Antibody Fv mutations against a gammaproteobacterial transporting ATPase

The target is a transporting ATPase from Gammaproteobacteria, possibly just one domain of it. The site is a largely helical surface with adjoining loops.

Target sequence: MNLTGRTDAVQAEFEKVEIKPQAVEWILSASCGFRFQVSCDNLSGDREPDRVVFTLKVREQVLRYLVQGMPERTQILSDRLRAYYKIDSLTAVHFPVPS

Starting Fv: VH: QVQLQQSGAELMNPGASVKISCKSTGYISPNNPIEWVKQRPGHGLEWMGEIHAKKGLANHNEKFKGKAIFTADASSNTAYMELSSLTSEDSAVYYCARRRNEPGGPLDYWGQGTLVTVSA VL: DVLMTQTPLSLPVSLGDQASISCRSSQTLDDDDGDNDLEWYLQKPGQSPKLLIYKVSKRASGVPDRVSGSGSGTDFTLKISRVEAEDLGVYYCFQSDVLSDTFGGGTKLEIK

Predicted starting complex, target first:
């Protein structure tokens, strides 16, 4: 899509605003033992190839948060949810690579 | 005072694997991620990834997935990077650095670097 | 990934001059509280890199007042008000805001 840089710009703008919030949502869902599916609003959220690519990017952000630290409110909520749902610690298995 | 001591220089054959160490001493916390940075001779810095020893989690620059493996031993305050299937493109100085324990924290302490040379 | 472009590649100066180094990101750097995770590192010849500036403008411990950082969005600047010999080396900007962390290509500060 190099001749349609506008399409790339729309995708970059979506990712700029959505990756971090959805990473937080995934962490909190995993803290409850729930499955998580990314929202691909404006990119047809039901299209499987777009969902897989975006899920991988959100997952990369999740790993960044787990390694480097997450926002304080997210950490507190995750700790409380994991205690309630009896989930010891979050690891890569809680954030599966989409197939 | 925090110090990161890396293992010594390595001269390697193509196709081999090498494992470099980064030992933290001084005021140490297992909660600080350890970063790995590549610098080819005469060129700039390239972030390879990081590991959190206590959590056992690693985060990779996509370019280095499959090339580099990060491990750590929290009891000895040592992080490791293993490079596999070495080629001349892997000849570089490799630095470890400590990320300050806060979201988006900077790389506030650096090791002395480990030179890896892969024979042609 | 976020591309960090530094200019100039080489900056020859006389001691006592002001130096200004630019770093531009391929997308706006944003964080949760309005601070950008943008840093500057100095690597002197034969040495490891050293942190100078973090969060765009905050000086690390031991960094003199003559070194300052500024910028927002996609445009960031490092300034040295009076270059001294210990300021010589290669300066790298670094972003750790989203996705893989990335360094700029470096700017070599050297004597004319």
């Amino acid at each position: 899509m190099n001749l349609t840089g506008r399409t790339d710009a729309v995708q970059a703008e979506f990712e700029k605003v959505e990756i971090k919030p959805q990473a937080v949502e995934w962490i909190l869902s995993a803290s409850c033992g729930f499955r998580f599916q990314v929202s691909c609003d404006n990119l047809s959220g039901d299209r499987e190839p777009d969902r897989v690519v975006f899920t991988l990017k959100v997952r990369e952000q999740v790993l960044r948060y787990l390694v480097q630290g997450m926002p304080e409110r997210t950490q507190i909520l995750s700790d409380r949810l994991r205690a309630y749902y009896k989930i010891d610690s979050l690891t890569a298995v809680h954030f599966p690579v989409p197939s | 005072q925090v110090q990161l001591q890396q293992s010594g220089a390595e001269l390697m054959n193509p196709g081999a694997s090498v494992k470099i160490s980064c030992k933290s001493t001084g005021y140490i916390s297992p909660n600080n991620p350890i970063e790995w940075v590549k610098q080819r001779p005469g060129h700039g810095l390239e972030w390879m990834g990081e590991i959190h020893a206590k959590k056992g989690l690693a985060n990779h620059n996509e370019k280095f997935k499959g090339k580099a493996i990060f491990t750590a031993d929290a009891s000895s305050n040592t992080a490791y990077m293993e490079l596999s299937s070495l080629t001349s493109e892997d000849s570089a100085v490799y630095y470890c650095a400590r990320r300050r324990n806060e979201p988006g924290g900077p790389l506030d302490y650096w090791g002395q670097g480990t030179l890896v040379t892969v024979s042609a | 990934d976020v591309l960090m472009t530094q200019t100039p590649l080489s900056l020859p100066v006389s001691l006592g001059d002001q130096a200004s180094i630019s770093c531009r990101s391929s997308q706006t750097l944003d964080d949760d509280d309005g601070d950008n995770d943008l840093e500057w590192y100095l690597q002197k010849p034969g040495q490891s890199p050293k942190l100078l500036i973090y969060k765009v403008s905050k000086r690390a411990s031991g960094v003199p007042d003559r070194v300052s950082g500024s910028g927002s969005g996609t445009d960031f600047t490092l300034k040295i008000s009076r270059v001294e010999a210990e300021d010589l080396g290669v300066y790298y900007c670094f972003q750790s805001d989203v996705l893989s962390d990335t360094f700029g290509g470096g700017t070599k500060l050297e004597i004319k």

H: and L: mark the binder's heavy and light chains, unprefixed residues are the target's, and numbering runs sequentially along each chain. All structures and binding changes here are computed, and none is measured. Each trial mutates the parent, the best design so far.

Trial 1. Alanine goes in place of H:Pro33, which rests on Val67, and tyrosine in place of L:Asp32, which grazes Lys20, Tyr65 and Pro71. With these mutations predicted affinity rises, and the variant becomes the parent. The alanine keeps Val67, the tyrosine lies against Lys20, Pro21 and Val24, and the backbone of H:Glu102 and H:Gly104 gains hydrogen bonds to Gln68. A ring probably suits that largely nonpolar patch, though either mutation could contribute.

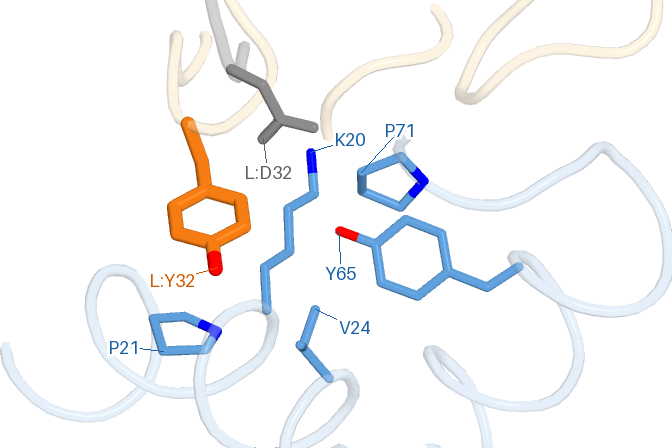
Tyrosine in place of L:Asp32 near Lys20, Pro21 and Val24, with the old side chain gray, the new orange and target residues blue. The close-ups each come from a single predicted structure, whose polar contacts are dashed; the text follows the consensus of the predictions, so the two can differ.

Trial 2. Leucine goes in place of H:Gly104, whose backbone bonds to Gln68, alanine in place of L:Asp30, salt-bridged to Lys20, and aspartate in place of L:Tyr32, which covers Lys20, Pro21 and Val24. The variant is predicted to be far looser than the parent. No reliable binding arrangement emerges; losing the ring or crowding the glycine's position could be responsible.

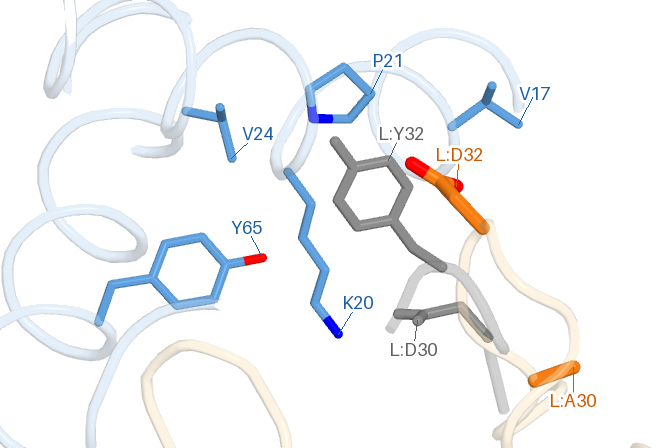
Aspartate at L:32 and alanine at L:30, overlaid on the parent's pose near Lys20, Pro21 and Val24.

Trial 3. Serine goes in place of L:Thr28, which brushes Lys16, glutamine in place of L:Asp30, paired with Lys20, and leucine in place of L:Ser100, which skims Arg64. Predicted binding holds, and the parent stays. The new side chains make only glancing contact. L:Asp30 and L:Asp33 give up Lys20, but L:Asp31 takes it over, suggesting that this loop's acids can substitute for one another.

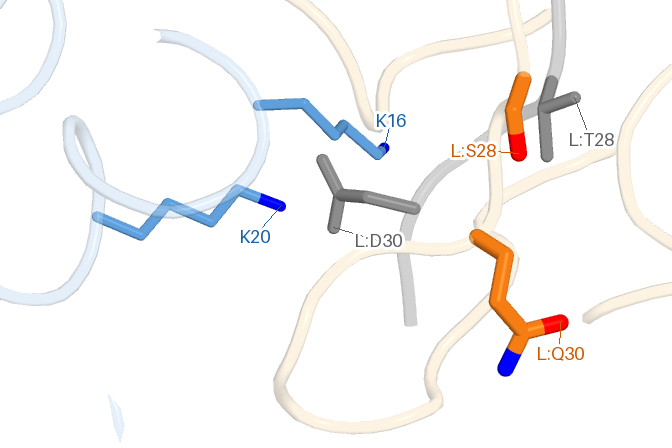
Glutamine at L:30 and serine at L:28, with Lys16 and Lys20.

Trial 4. Threonine goes in place of H:Pro30, which has no lasting contact, serine in place of H:His52, against Val67, and isoleucine in place of H:Leu57, against Leu66 and Val67. Computed affinity rises, and all are carried forward. Serine keeps Val67, while isoleucine extends its contacts to Leu63. A closer hydrophobic fit may outweigh the loss of H:Lys55's hydrogen bond to the Leu66 backbone.

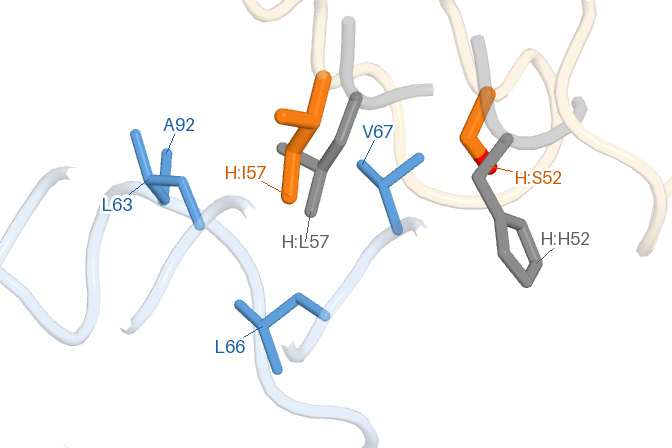
Isoleucine at H:57 and serine at H:52, with Leu63, Leu66 and Val67.

Trial 5. Arginine goes in place of H:Lys55, which grazes Leu66 and Ser89 to Thr91, aspartate in place of H:Gly56, and alanine in place of H:Arg100; the latter two make no stable contact. The variant is modelled as on par with the parent, which stays. Arginine hydrogen-bonds to Ser89 and the backbone of Leu66 and Leu90. The contacts do not explain why this brings no gain.

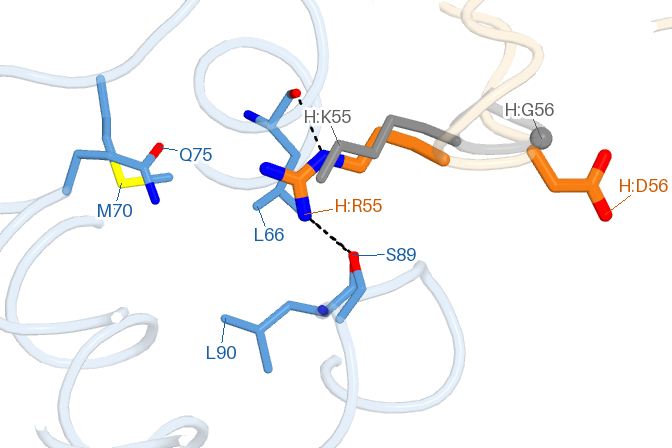
Arginine at H:55 and aspartate at H:56, with Leu66, Ser89 and Leu90.

Trial 6. Phenylalanine goes in place of L:Tyr32, on the Pro21 patch, leucine in place of L:Asp97, which pairs with Lys20 and bonds through its backbone to Lys20 and Arg64, and arginine in place of L:Val98, which skims Arg64. Predicted binding worsens sharply. The ring keeps only Pro21, the leucine loses those bonds, and L:Ser96 releases Arg64. Removing an acid and adding a base probably suits this positively charged surface poorly.

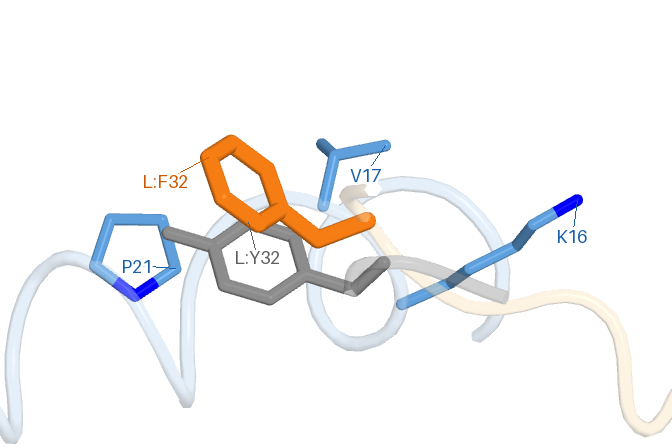
Phenylalanine at L:32 near Lys16, Val17 and Pro21, with the parent overlaid on the new pose.

Trial 7. Tyrosine goes in place of H:Glu50, which touches Val67 and hydrogen-bonds to Gln68, and phenylalanine in place of L:Asp33, which pairs with Lys20 and touches Pro71. Expected affinity falls. Tyrosine meets Arg64 and Val67, phenylalanine meets Val24 and Pro71, and H:Asn59 lets go of Leu63. The added ring contacts apparently cannot repay the lost polar bonds.

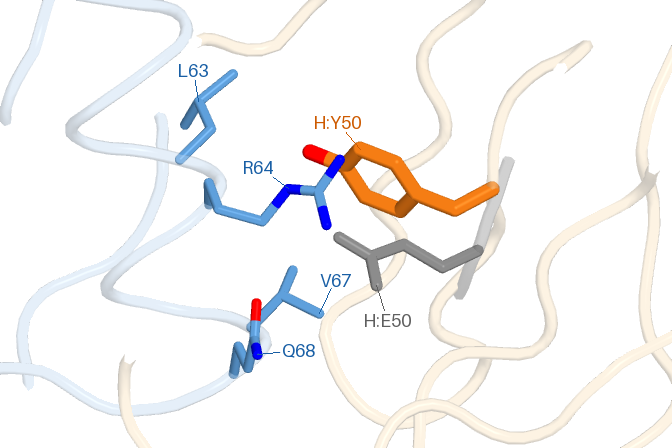
Tyrosine at H:50, with Arg64, Val67 and Gln68.

Trial 8. Tryptophan goes in place of both H:Lys55, lightly touching Leu66 and Ser89 to Thr91, and H:Pro103, resting on Met70. The variant is predicted to be much looser. H:Trp55 contacts Leu66 and Leu90, bonding to the former's backbone, and H:Trp103 spans Tyr65 and Gly69 to Pro71. These broader contacts leave the drop unexplained, though proline may help shape its loop.

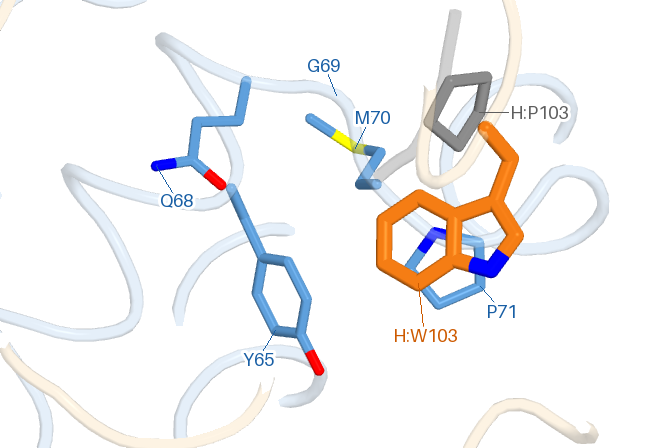
Tryptophan at H:103, with Tyr65, Gly69, Met70 and Pro71.

Trial 9. Histidine goes in place of H:Ile57, against Leu63, Leu66 and Val67, and leucine in place of H:Asn59, which hydrogen-bonds to the Leu63 backbone. Modelled binding worsens greatly. Histidine touches Leu66, Val67 and Thr91, leucine touches Arg64, and neither holds Leu63. That residue seems to need a hydrophobic neighbour, a backbone partner, or both.

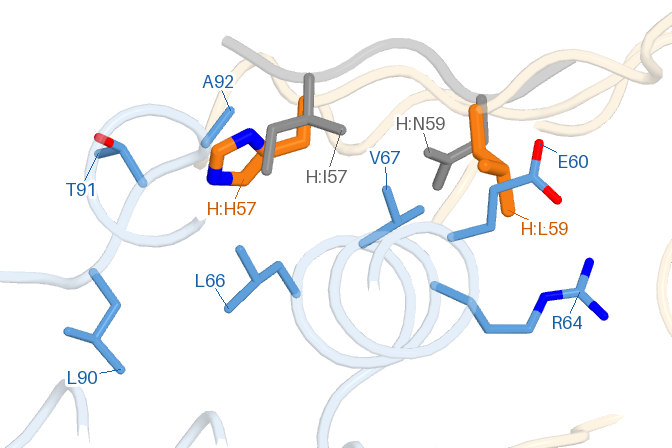
Histidine at H:57 and leucine at H:59, with Arg64, Leu66, Val67 and Thr91.

Trial 10. Arginine goes in place of H:Lys55, which grazes Leu66 and Ser89 to Thr91. Alanine in place of H:Arg100, glutamine in place of H:Pro106 and alanine in place of L:Val56 alter positions without lasting contact. Predicted affinity rises, making this the parent. Arginine bonds to the Leu66 and Leu90 backbone, H:Asn101 to the Gln68 backbone, and L:Asp31 pairs with Lys20. Trial 5 shared the first two mutations, so the difference presumably comes indirectly from the other two, or from keeping H:Gly56.

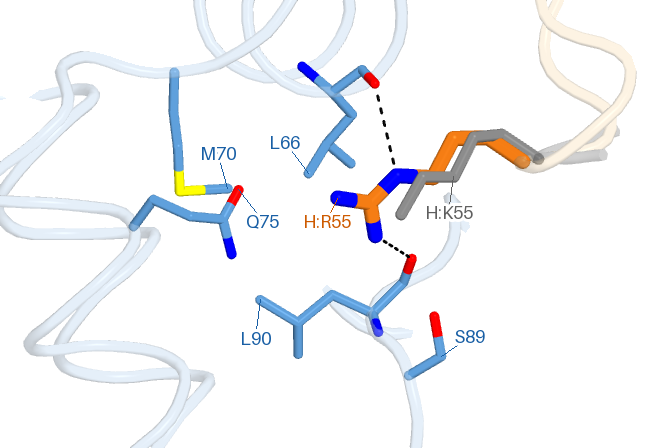
Arginine at H:55, with Leu66, Ser89 and Leu90.

Trial 11. Aspartate goes in place of H:Ile51, which brushes Val67, threonine in place of H:Asn59, bonded to the Leu63 backbone, and phenylalanine in place of L:Leu99, which touches Ile19, Lys57, Glu60 and Gln61 and bonds to Arg64. The variant is computed to be looser. Threonine touches only Arg64, and phenylalanine only Glu60 and Arg64. Losing Leu63 again is a plausible cause, as is putting a charge at H:51.

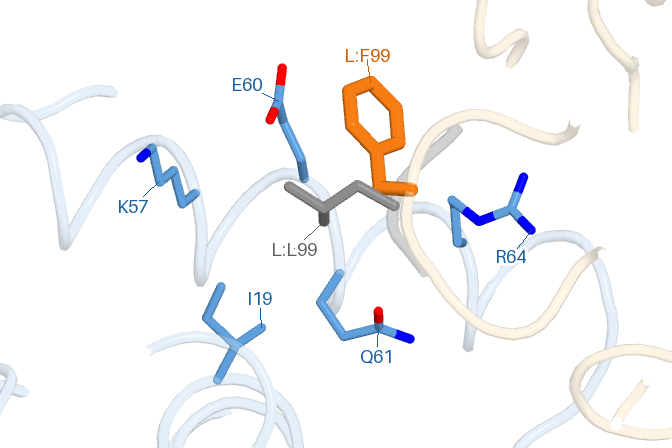
Phenylalanine at L:99, with Ile19, Lys57, Glu60, Gln61 and Arg64.

Trial 12. Histidine goes in place of H:Ser52, against Val67, and lysine in place of H:Arg55, bonded to the Leu66 and Leu90 backbone. Predicted binding worsens. Histidine keeps Val67, lysine bonds only to Leu66, and H:Asn101 releases Gln68. Extra bulk beside Val67 may cost something, alone or together with the lost bonds.

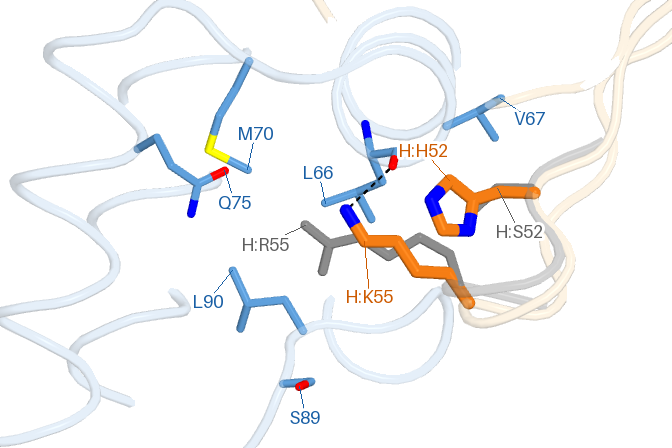
Lysine at H:55 and histidine at H:52, with Leu66, Val67 and Leu90.

Trial 13. Aspartate goes in place of H:Arg99, which lies against Gln68, and asparagine in place of L:Tyr32, on Lys20, Pro21 and Val24. Expected affinity falls steeply. Aspartate still meets Gln68, but asparagine leaves the target and H:Ala33 loses Val67. The uncovered patch probably matters, although the charge reversal may too.

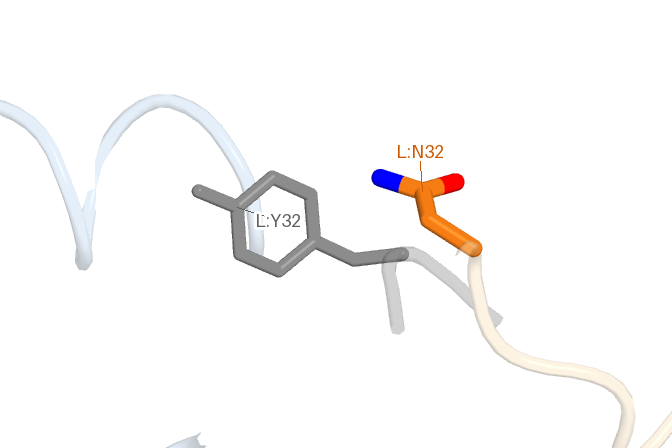
Asparagine at L:32, with the parent overlaid on the new pose and no target residue close enough to draw.

Trial 14. Glutamate goes in place of H:Asn31, which skims Val67, and glycine in place of L:Asp97, which holds Lys20 by backbone and side chain. The variant is predicted to be looser. Glutamate remains peripheral, glycine keeps only the backbone bond, and heavy-chain bonds to Leu66 and Gln68 lapse. As in trial 6, the missing salt bridge is a likely contributor.

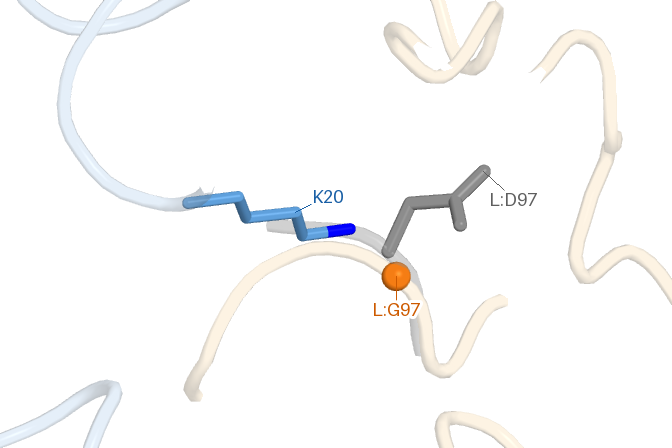
Glycine at L:97, with Lys20.

Trial 15. Glycine goes in place of L:Asp30, now only brushing Lys16, and glutamate in place of L:Tyr32, on the Pro21 patch. Modelled binding worsens. Neither new residue stays in contact, and L:Asp31 loses Lys20. Even beside a lysine, an acid seems a poor substitute for the ring.

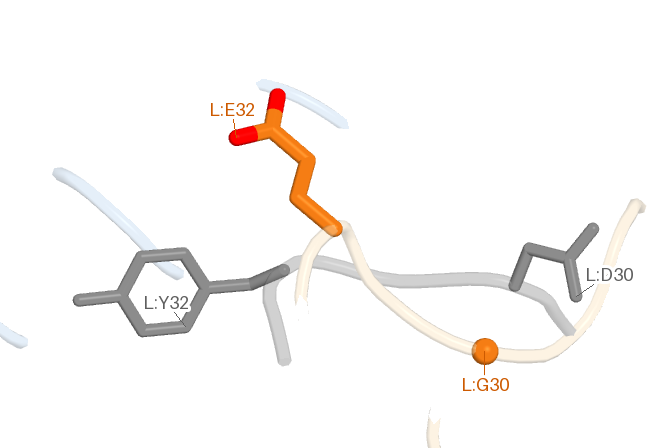
Glutamate at L:32 and glycine at L:30, with the parent overlaid on the new pose and no target residue close enough to draw.

Trial 16. Lysine goes in place of H:Arg55, bonded to Leu66 and Leu90, and phenylalanine in place of both L:Tyr32, on the Pro21 patch, and L:Leu99, beside Ile19 and Lys57 to Arg64. Predicted affinity holds steady, and the parent stays. Lysine bonds to Ser89, L:Phe32 covers the whole patch, and L:Phe99 meets Glu60 and Arg64. The tyrosine hydroxyl thus looks dispensable, and the losses in trials 6, 11 and 12 probably owe more to the accompanying mutations.

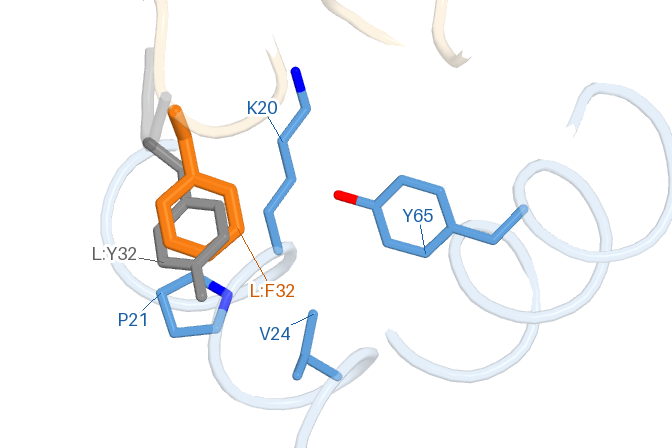
Phenylalanine at L:32, with Lys20, Pro21 and Val24.

Trial 17. Leucine goes in place of H:Ile51, which brushes Val67, tryptophan in place of L:Tyr32, on the Pro21 patch, threonine in place of L:Ser100, which skims Arg64, and glycine in place of L:Asp101, salt-bridged to Arg64. The variant is computed to be looser. Tryptophan keeps the patch and leucine stays peripheral, but threonine and glycine lose Arg64, as does H:Asn59. The broken salt bridge is the likeliest cause.

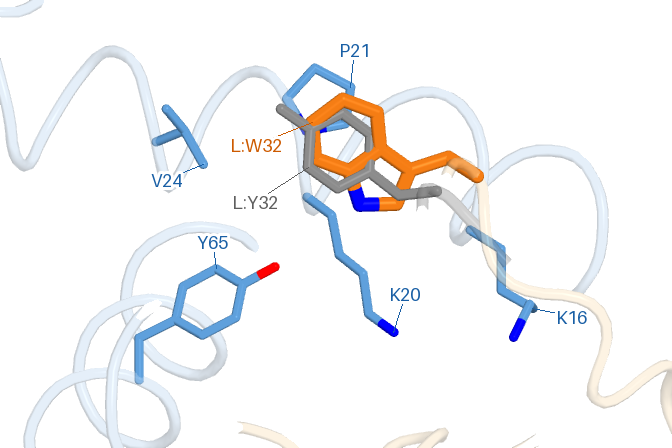
Tryptophan at L:32, with Lys20, Pro21 and Val24.

Trial 18. Threonine goes in place of H:Asn31, which skims Val67, tyrosine in place of both H:Glu50, bonded to Gln68, and H:Ser52, against Val67, and glutamine in place of H:Pro103, on Tyr65 and Gly69 to Pro71. Predicted binding worsens drastically. The model finds no dependable arrangement. The rings may crowd Val67, and each earlier variant lacking H:Glu50 or H:Pro103 also lost ground.

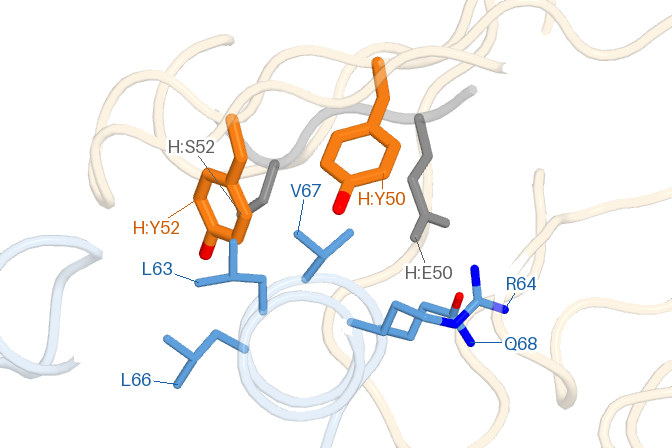
Tyrosine at H:50 and H:52, with Arg64, Val67 and Gln68.

The best design is the trial 10 variant, which includes the mutations of trials 1 and 4. It has a confidently modelled interface and is predicted to bind far better than the start.

Final Fv: VH: QVQLQQSGAELMNPGASVKISCKSTGYISTNNAIEWVKQRPGHGLEWMGEISAKRGIANHNEKFKGKAIFTADASSNTAYMELSSLTSEDSAVYYCARRANEPGGQLDYWGQGTLVTVSA VL: DVLMTQTPLSLPVSLGDQASISCRSSQTLDDYDGDNDLEWYLQKPGQSPKLLIYKASKRASGVPDRVSGSGSGTDFTLKISRVEAEDLGVYYCFQSDVLSDTFGGGTKLEIK

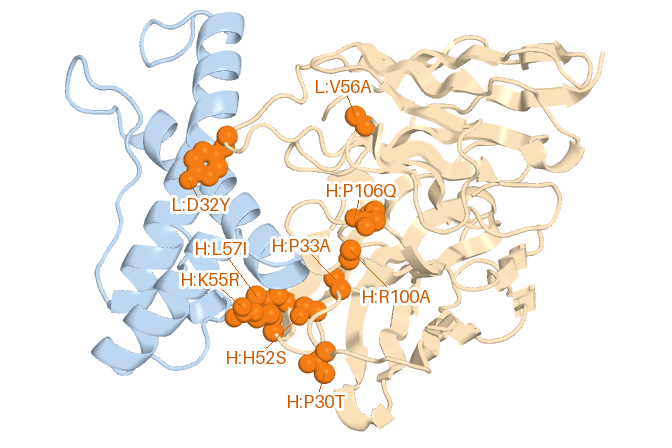
The final complex, with the target pale blue, the binder pale orange and side chains that differ from the start as orange spheres.

Because mutations always came in groups, individual preferences are inferences. On the heavy chain, the predictions favor small residues at H:33 and H:52 beside Val67, isoleucine at H:57 on Leu63, Leu66 and Val67, and asparagine at H:59 for the Leu63 backbone. They favor H:Glu50 and the H:101 to H:104 loop around Gln68, with its proline and glycine intact. Arginine at H:55 reaches the Leu66 and Leu90 backbone, though lysine can be tolerated.

On the light chain, they favor tyrosine or phenylalanine at L:32 over Lys20, Pro21 and Val24, aspartate at L:97 for Lys20 and at L:101 for Arg64, and leucine or phenylalanine at L:99. They weigh against non-aromatic polar residues at L:32, removing those acids, and bulky rings at H:50, H:52 or H:103, even where a ring adds contacts.